# Nanobody designs against a Methylobacterium DUF6894 domain-containing protein

Target sequence: MAERYYFRLSSDGETIEDEVGVLAASIAQAEAEALVLIEEFRRAGELPDAGEGWRMEIHDGAGTVLRTLRLS

Starting nanobody, numbered sequentially rather than by an antibody scheme: QVQLVESGGGLVQAGGSLKVSCAASGRTNSRLPMAWFRQAPGKEREFVSGISFFGRIVYADSVKGRFTISRDNTKNTVSLQMDSLKPEDTAVYYCAASSSFRLGWRDLDYYRYWGQGTQVTVSS

Modelled complex:
């Protein structure tokens, strides 16, 4: 029942994948994991300036983007 | 695939300075998280310094104030300027790069790509 979901950080012309991903029973659970990761960035002072337009995308193993979350 | 090539190692007297560089090629992002590790004979590989995807810089306590990491995104190069060198800094210095943006700096398993290493020797 669990599927592996992957995270990607993206902006104009730049992307970086998270090849580890998460096992989750649903996209809603994968999204919850992504929000935890964003909060970890916030606590570490890693979040980009608001004007940089960075997003976190959640995609499946085939590369289909299922969710897009703003970092700031 | 990412390939990493270190350069700039050598022999220097205590108190001296040396700069090591790491060039990344292949399927790279200009902001790929990268770090320097070092390994002295008979010891485990240890974290020296790293730079994150968004540009945060971290140093091991033993090198703070003496080492400076920098990144040139246009050349996909990360450099480590080492000043006030001590004999205990003698080691093979390895460049490492992550395949992820996650925070795991000091964890060797976090880094997928490794260079061959460059020897730094500090004589007393």
């Amino acid at each position: 029942m669990a599927e592996r979901y992957y995270f990607r950080l993206s902006s104009d012309g730049e992307t970086i994948e998270d090849e580890v991903g998460v096992l989750a029973a649903s996209i809603a659970q994968a999204e919850a994991e992504a929000l935890v990761l964003i909060e970890e960035f916030r606590r570490a002072g890693e979040l980009p300036d608001a004007g940089e337009g960075w997003r976190m995308e959640i995609h499946d193993g085939a590369g289909t983007v299922l969710r897009t979350l703003r970092l700031s | 695939q990412v390939q990493l090539v270190e350069s700039g190692g050598g022999l220097v007297q205590a108190g001296g300075s040396l700069k090591v560089s790491c060039a990344a090629s292949g399927r790279t992002n200009s902001r790929l998280p990268m770090a320097w590790f070092r390994q002295a004979p008979g010891k485990e590989r240890e974290f020296v310094s790293g730079i994150s995807f968004f540009g945060r810089i971290v140093y091991a306590d033993s090198v703070k104030g003496r080492f400076t990491i920098s990144r040139d995104n246009t050349k996909n190069t990360v450099s480590l300027q080492m000043d006030s060198l001590k004999p205990e800094d003698t080691a093979v210095y390895y460049c490492a790069a992550s395949s992820s943006f996650r925070l795991g700096w000091r964890d060797l398993d976090y880094y997928r790509y490794w260079g061959q290493g460059t020897q730094v020797t500090v004589s007393s």

All structures and outcomes here are computed predictions, with no laboratory measurement behind them.

1. What does Val58→Tyr/Ser100→Lys do to the starting nanobody? Result: Predicted binding is greatly improved. In CDR2, valine had no steady contact, whereas Tyr58 hydrogen-bonds to the target's Glu46. In CDR3, Lys100 gives up serine's hydrogen bond to target Asp18 and lies against Val20. The longer reach and added positive charge plausibly suit this acidic surface. Both edits enter the working design.

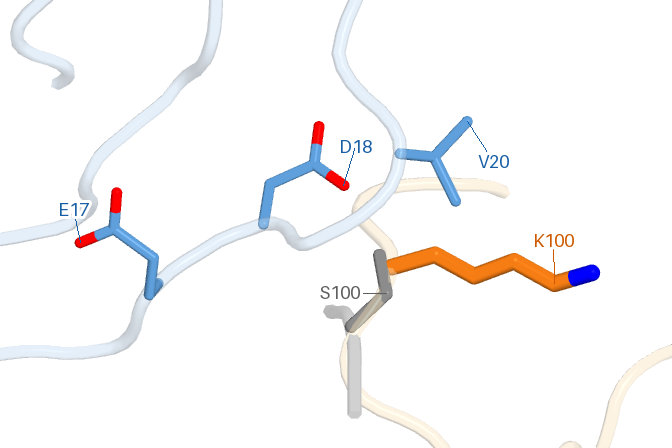
Ser100→Lys near target Glu17, Asp18 and Val20, with the old side chain gray, the new one orange and target residues blue. Dashes in these pictures mark polar contacts in a single prediction; the discussion ignores those that don't recur across predictions.

2. How does the working design respond to Phe54→Lys/Arg102→Lys? Result: It is far less likely to bind, by the model, and both edits are dropped. No reliable pose emerges. Phe54 in CDR2 had nestled among target Leu9, Pro48, Trp54 and Leu71, a hydrophobic patch probably unsuited to lysine. Arg102 in CDR3 had bound the target's Asp18 side chain and Gly21 backbone, a combination that lysine may struggle to reproduce.

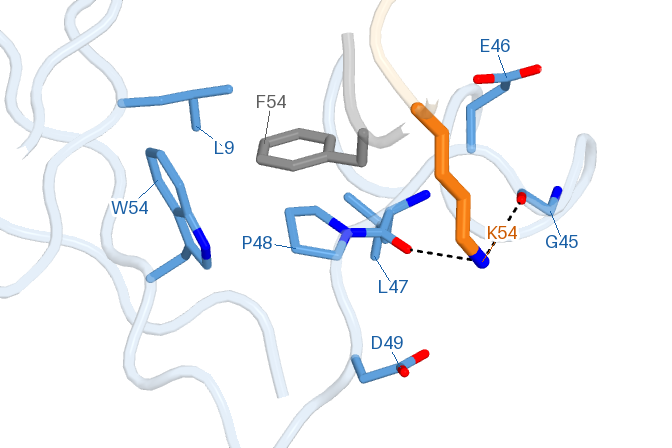
Phe54→Lys near target Leu9, Leu47, Pro48 and Trp54.

3. What follows from Arg31→Glu/Phe53→Leu? Result: The pair is expected to reduce affinity sharply and is set aside. The model cannot place this binder with confidence. Arg31 in CDR1 had formed salt bridges with target Glu14 and Glu52, which would likely repel a glutamate. Leucine also offers less surface than the Phe53 ring that rested on target Leu9 and Ile16.

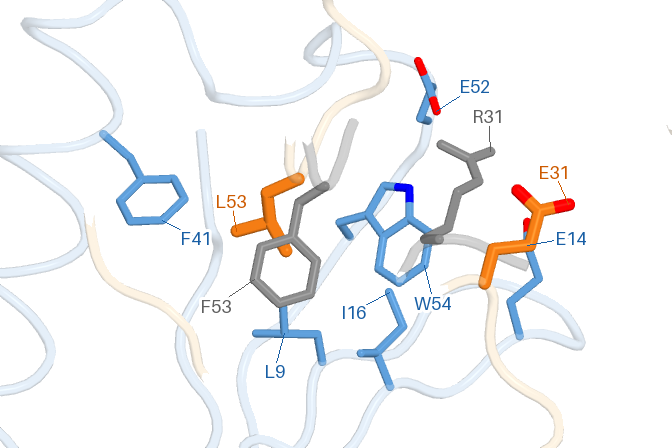
Arg31→Glu/Phe53→Leu laid onto the earlier design's pose, near target Leu9, Glu14, Ile16 and Glu52.

4. How does Tyr58→Ala/Leu103→Met fare? Result: Predicted binding is reduced, so the working design stands. Ala58 loses the hydrogen bond to target Glu46, while Met103 touches the same target residues as leucine did: Glu40, Phe41, Ala44 and Glu46. The binder's Trp105 also stops leaning on Phe41 and Glu46. The missing tyrosine is a plausible cause, though neither edit is tested alone.

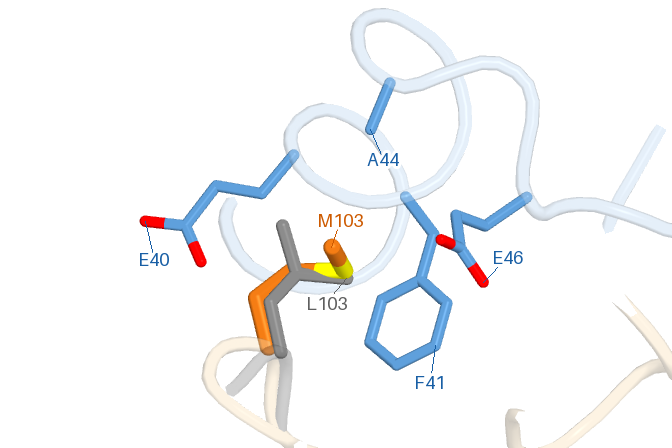
Leu103→Met near target Glu40, Phe41, Ala44 and Glu46.

5. What is the effect of Tyr58→Phe/Ser99→Lys/Phe101→Asp? Result: By the model, binding becomes much less likely, and none of the edits is kept. The complex has no dependable pose. Phe101 in CDR3 had sat among target Leu9, Leu37, Ile38, Phe41 and Met56, where burying an aspartate should be costly. The edits also remove the Tyr58 hydroxyl that bound target Glu46 and the serine that bound the Glu17 backbone.

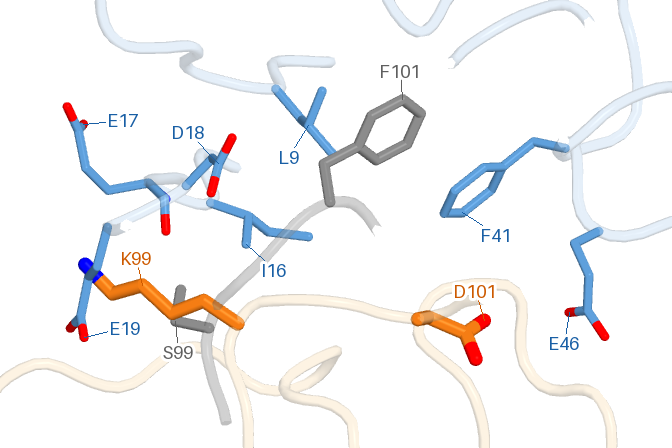
Phe101→Asp/Ser99→Lys laid onto the earlier design's pose, near target Leu9, Glu17, Glu19 and Phe41.

6. What happens with Pro33→Ala/Arg56→Lys? Result: These edits are expected to enhance affinity, and both join the working design. Binder position 33 makes no steady contact before or after. Lys56 keeps arginine's hydrogen bond to the target's Ala44 backbone and still touches Glu46, but loses the salt bridge to it. The binder's Arg31 gains a backbone hydrogen bond with target Thr15. These mixed changes do not clearly explain the gain.

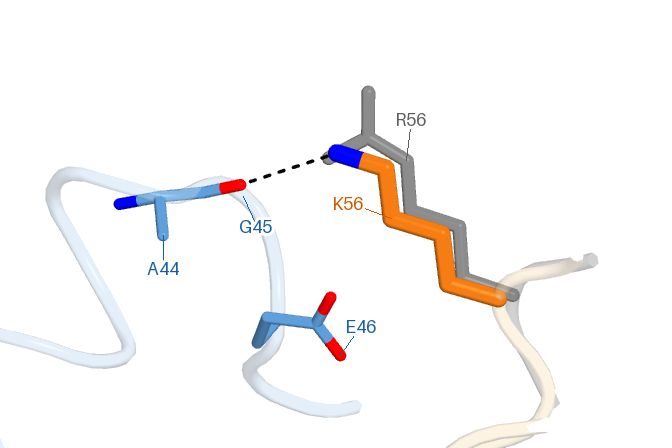
Arg56→Lys near target Ala44, Gly45 and Glu46.

7. Where does Arg112→Trp/Tyr113→Trp lead? Result: The design is less likely to bind, by the model, and is not retained. Both original CDR3 residues engaged target Glu19, Arg112 through a salt bridge and Tyr113 through a hydrogen bond. Trp112 merely rests against Glu19 and Val20, and Trp113 has no lasting contact. This carboxylate seems to prefer a polar partner to added bulk.

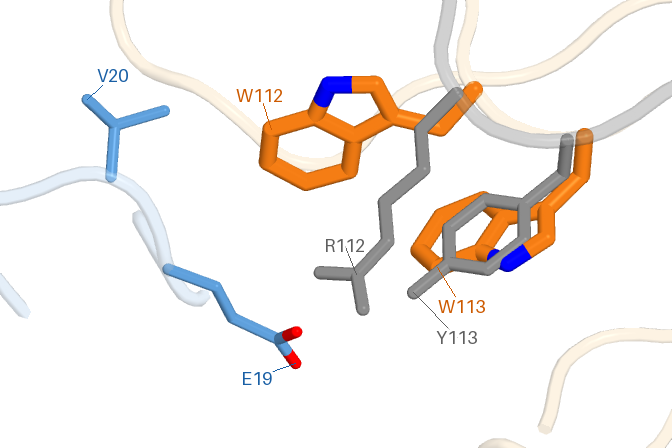
Arg112→Trp/Tyr113→Trp near target Glu19 and Val20.

8. How does Ser30→Tyr/Phe101→Tyr compare with the working design? Result: Predicted binding falls steeply, and the pair is discarded. Ser30 touched target Thr15, Ile16 and Glu17, but Tyr30 reaches only Glu17. Tyr101 stays in the hydrophobic pocket yet loses the backbone hydrogen bond to target Asp18, and the binder's Ser99 loses its bonds to the same strand. The added hydroxyl may fit the pocket poorly and shift the loop.

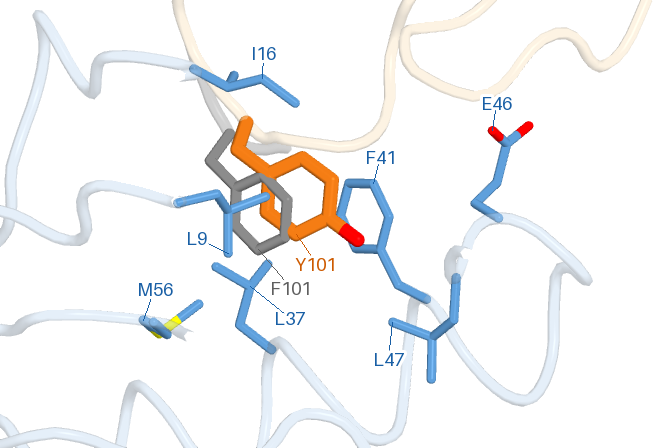
Phe101→Tyr near target Leu9, Leu37, Phe41 and Met56.

9. What comes of Ser30→Asn/Ser99→His/Tyr113→Arg? Result: Predicted binding is improved, and all three edits are carried forward. Asn30 hydrogen-bonds to the target's Glu17 backbone, a contact given up at position 99, where histidine keeps the backbone pairing with Glu19. Arg113 takes over the Glu19 salt bridge from Arg112. The binder's Asn29 also gains bonds to the backbone of target Gly13 and Thr15. A closer fit of CDR1 along this stretch may contribute, but no single edit can be credited.

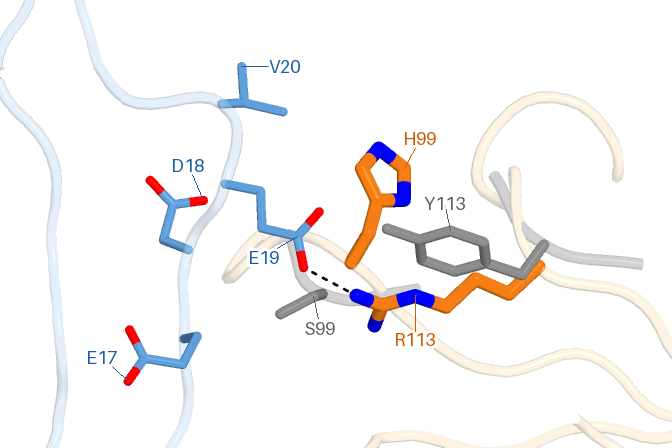
Ser99→His/Tyr113→Arg near target Glu17, Asp18, Glu19 and Val20.

10. What does Arg31→Phe/Arg102→Gly change? Result: A large loss of affinity is expected, so both arginines stay. Phe31 lies against target Glu14 and Ile16, without the salt bridge to Glu14 or the backbone bond to Thr15. Gly102 only grazes target Phe41, abandoning Asp18, Gly21 and Leu37. Losing positive partners for the target's acidic residues probably accounts for much of the drop.

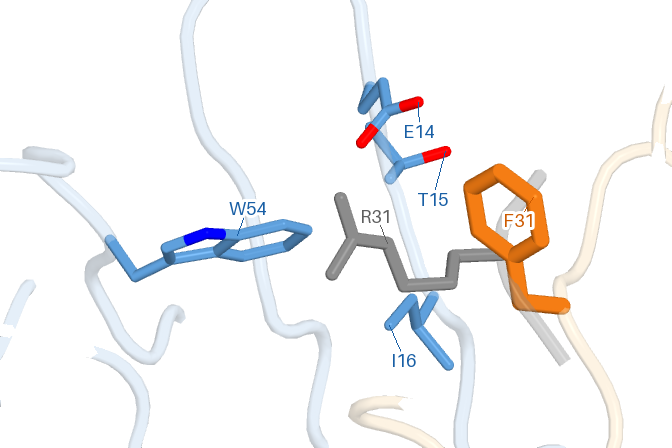
Arg31→Phe near target Glu14, Thr15, Ile16 and Trp54.

11. How does Phe53→Asn/Phe54→Leu/Arg113→Asn turn out? Result: The model makes binding far less likely, and the working design is unchanged. No convincing complex forms. Phe53 had covered target Ile16 and Phe41, while Phe54 met Ile16, Leu47, Pro48, Trp54 and Leu71. Smaller side chains would likely leave this surface poorly filled, and neutral Asn113 cannot form a salt bridge with target Glu19.

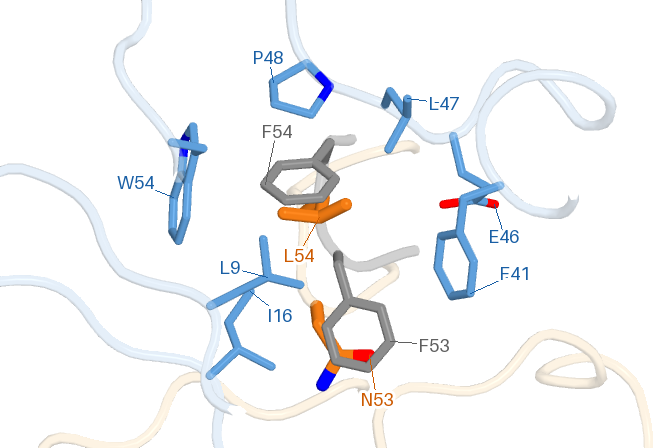
Phe53→Asn/Phe54→Leu near target Ile16, Phe41, Leu47, Pro48 and Trp54.

12. What is predicted for Arg27→Tyr/Trp105→Lys? Result: Binding is predicted to be much weaker, and neither edit is adopted. Arg27 in CDR1 only brushed target Thr15 and Glu17, and tyrosine makes no steady contact. Lys105 in CDR3 gains a salt bridge with target Glu46 but gives up tryptophan's packing on Phe41. The binder's Asn29 and Arg31 also lose their backbone bonds to target Thr15. The new charge pair apparently cannot offset these losses.

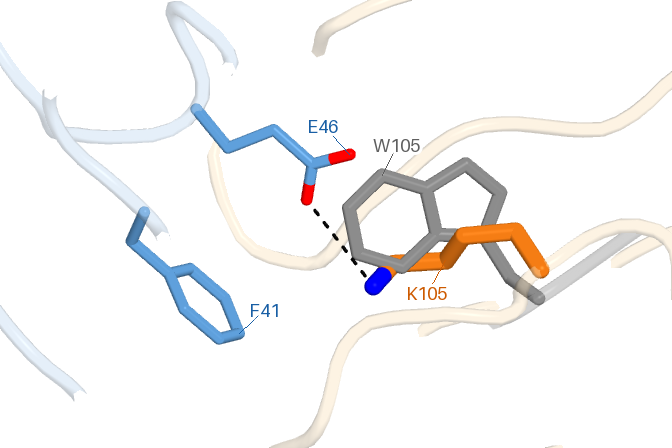
Trp105→Lys near target Phe41 and Glu46.

13. What does the model make of Phe53→Leu/Lys100→Arg? Result: Predicted binding is greatly reduced, and the edits are left behind. Leu53 keeps target Ile16 but no longer reaches Phe41. Arg100 retains the contact with target Val20 and adds Glu19, while the binder's Asn29 loses its bonds to Gly13 and Thr15. Leu53 also appeared in design 3, which suggests that the ring matters, although both designs carry another edit.

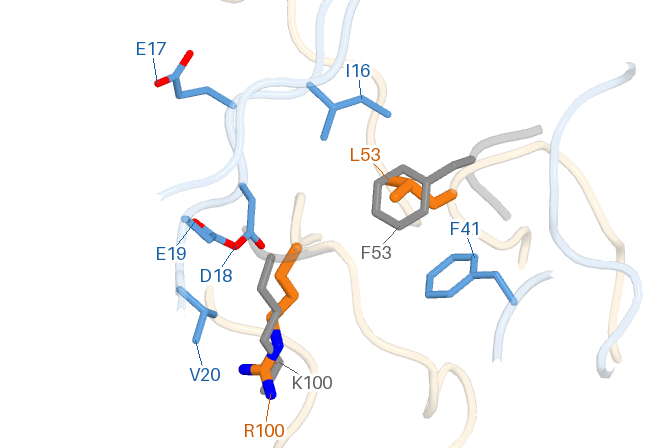
Phe53→Leu/Lys100→Arg near target Ile16, Glu19, Val20 and Phe41.

14. What happens on making Arg31→Lys/Phe54→Glu? Result: The pair is expected to reduce affinity severely and is not kept. The binder's placement becomes uncertain. Lys31 preserves the charge that paired with target Glu14, though with less reach. Glu54 looks the more disruptive edit, since it replaces a ring suited to target Leu47, Pro48 and Trp54 with a negative charge on an already acidic target.

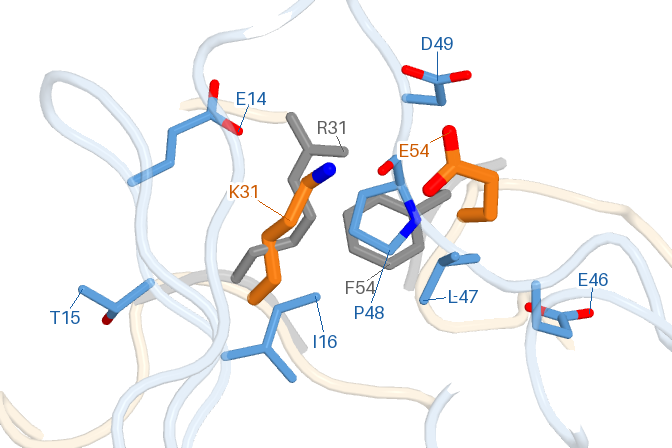
Arg31→Lys/Phe54→Glu near target Glu14, Thr15, Leu47 and Pro48.

15. How does Asn29→Phe/Phe54→Tyr/Leu103→Pro perform? Result: This design is much less likely to bind, by the model, so the working design remains. Phe29 loses the hydrogen bonds to target Gly13 and Thr15. Tyr54 bonds to the backbone of target Glu46 and Leu47 but loses Ile16 and Leu71. Pro103 keeps target Glu40 and Phe41 while letting go of Ala44 and Glu46. Any of these losses could contribute.

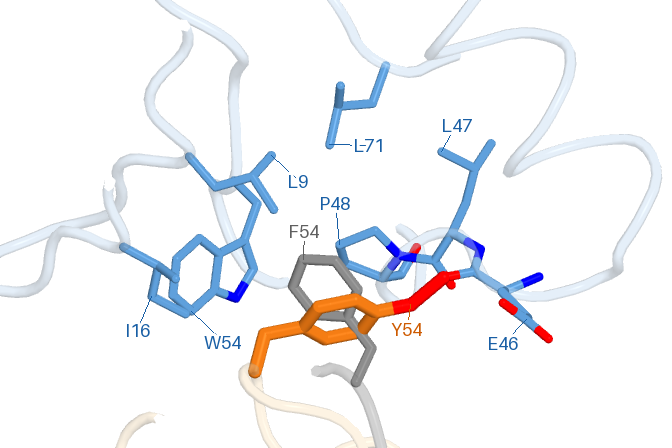
Phe54→Tyr near target Ile16, Glu46, Leu47, Trp54 and Leu71.

16. What is the outcome of Phe54→Tyr/Arg102→Gly? Result: Predicted binding drops sharply, and both edits are dropped. The model finds no trustworthy pose. Glycine removes the side chain that held target Asp18 and Gly21, and tyrosine brings a hydroxyl to the hydrophobic patch around target Trp54. Each edit appeared in an earlier design that still docked, so their costs may add up here.

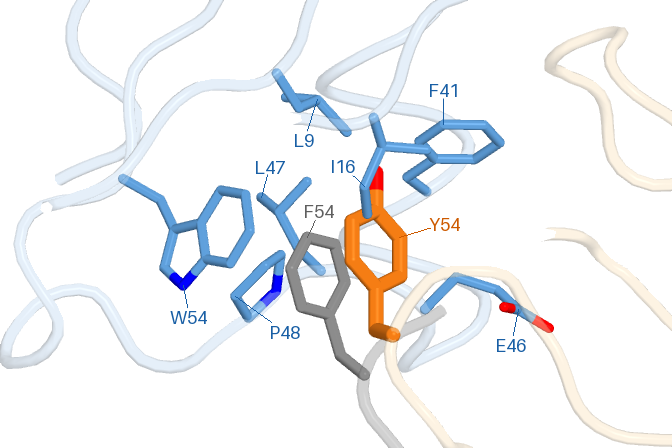
Phe54→Tyr near target Ile16, Leu47, Pro48 and Trp54.

The best design overall is design 9, which carries Ser30→Asn/Pro33→Ala/Arg56→Lys/Val58→Tyr/Ser99→His/Ser100→Lys/Tyr113→Arg. Its interface is modelled with confidence, and it is predicted to bind far better than the starting nanobody.

Final sequence: QVQLVESGGGLVQAGGSLKVSCAASGRTNNRLAMAWFRQAPGKEREFVSGISFFGKIYYADSVKGRFTISRDNTKNTVSLQMDSLKPEDTAVYYCAASHKFRLGWRDLDYYRRWGQGTQVTVSS

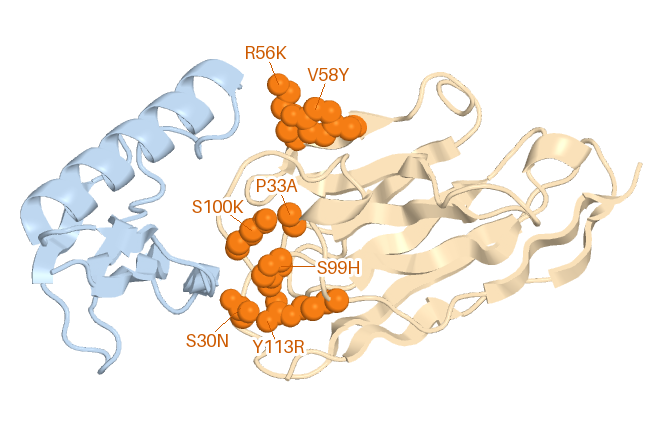
The whole final complex, with the target pale blue, the binder pale orange and side chains that differ from the start as orange spheres.

What does this target want from a binder? Because edits always came in groups, preferences at single positions are inferences. The predictions favor a hydrophobic center, with phenylalanine at binder positions 53, 54 and 101 covering target Leu9, Ile16, Leu37, Phe41, Trp54 and their neighbors. The binder's Leu103 and Trp105 extend that packing around Phe41.

Around this center, the predictions favor positive charges and hydrogen-bond donors. Binder Arg31 pairs with target Glu14, Arg102 with Asp18 and Arg113 with Glu19, while Ser52 and Tyr58 bond to Glu46 and Lys56 and Lys100 add charge nearby. The binder's Asn29, Asn30 and His99 secure the target backbone between Gly13 and Glu19.

The changes to avoid, by the same predictions, are charged, smaller or hydroxyl-bearing replacements for the central phenylalanines, loss of Arg31 or Arg102, and bulky rings in place of the polar contacts at binder positions 29 and 30 or beside target Glu19.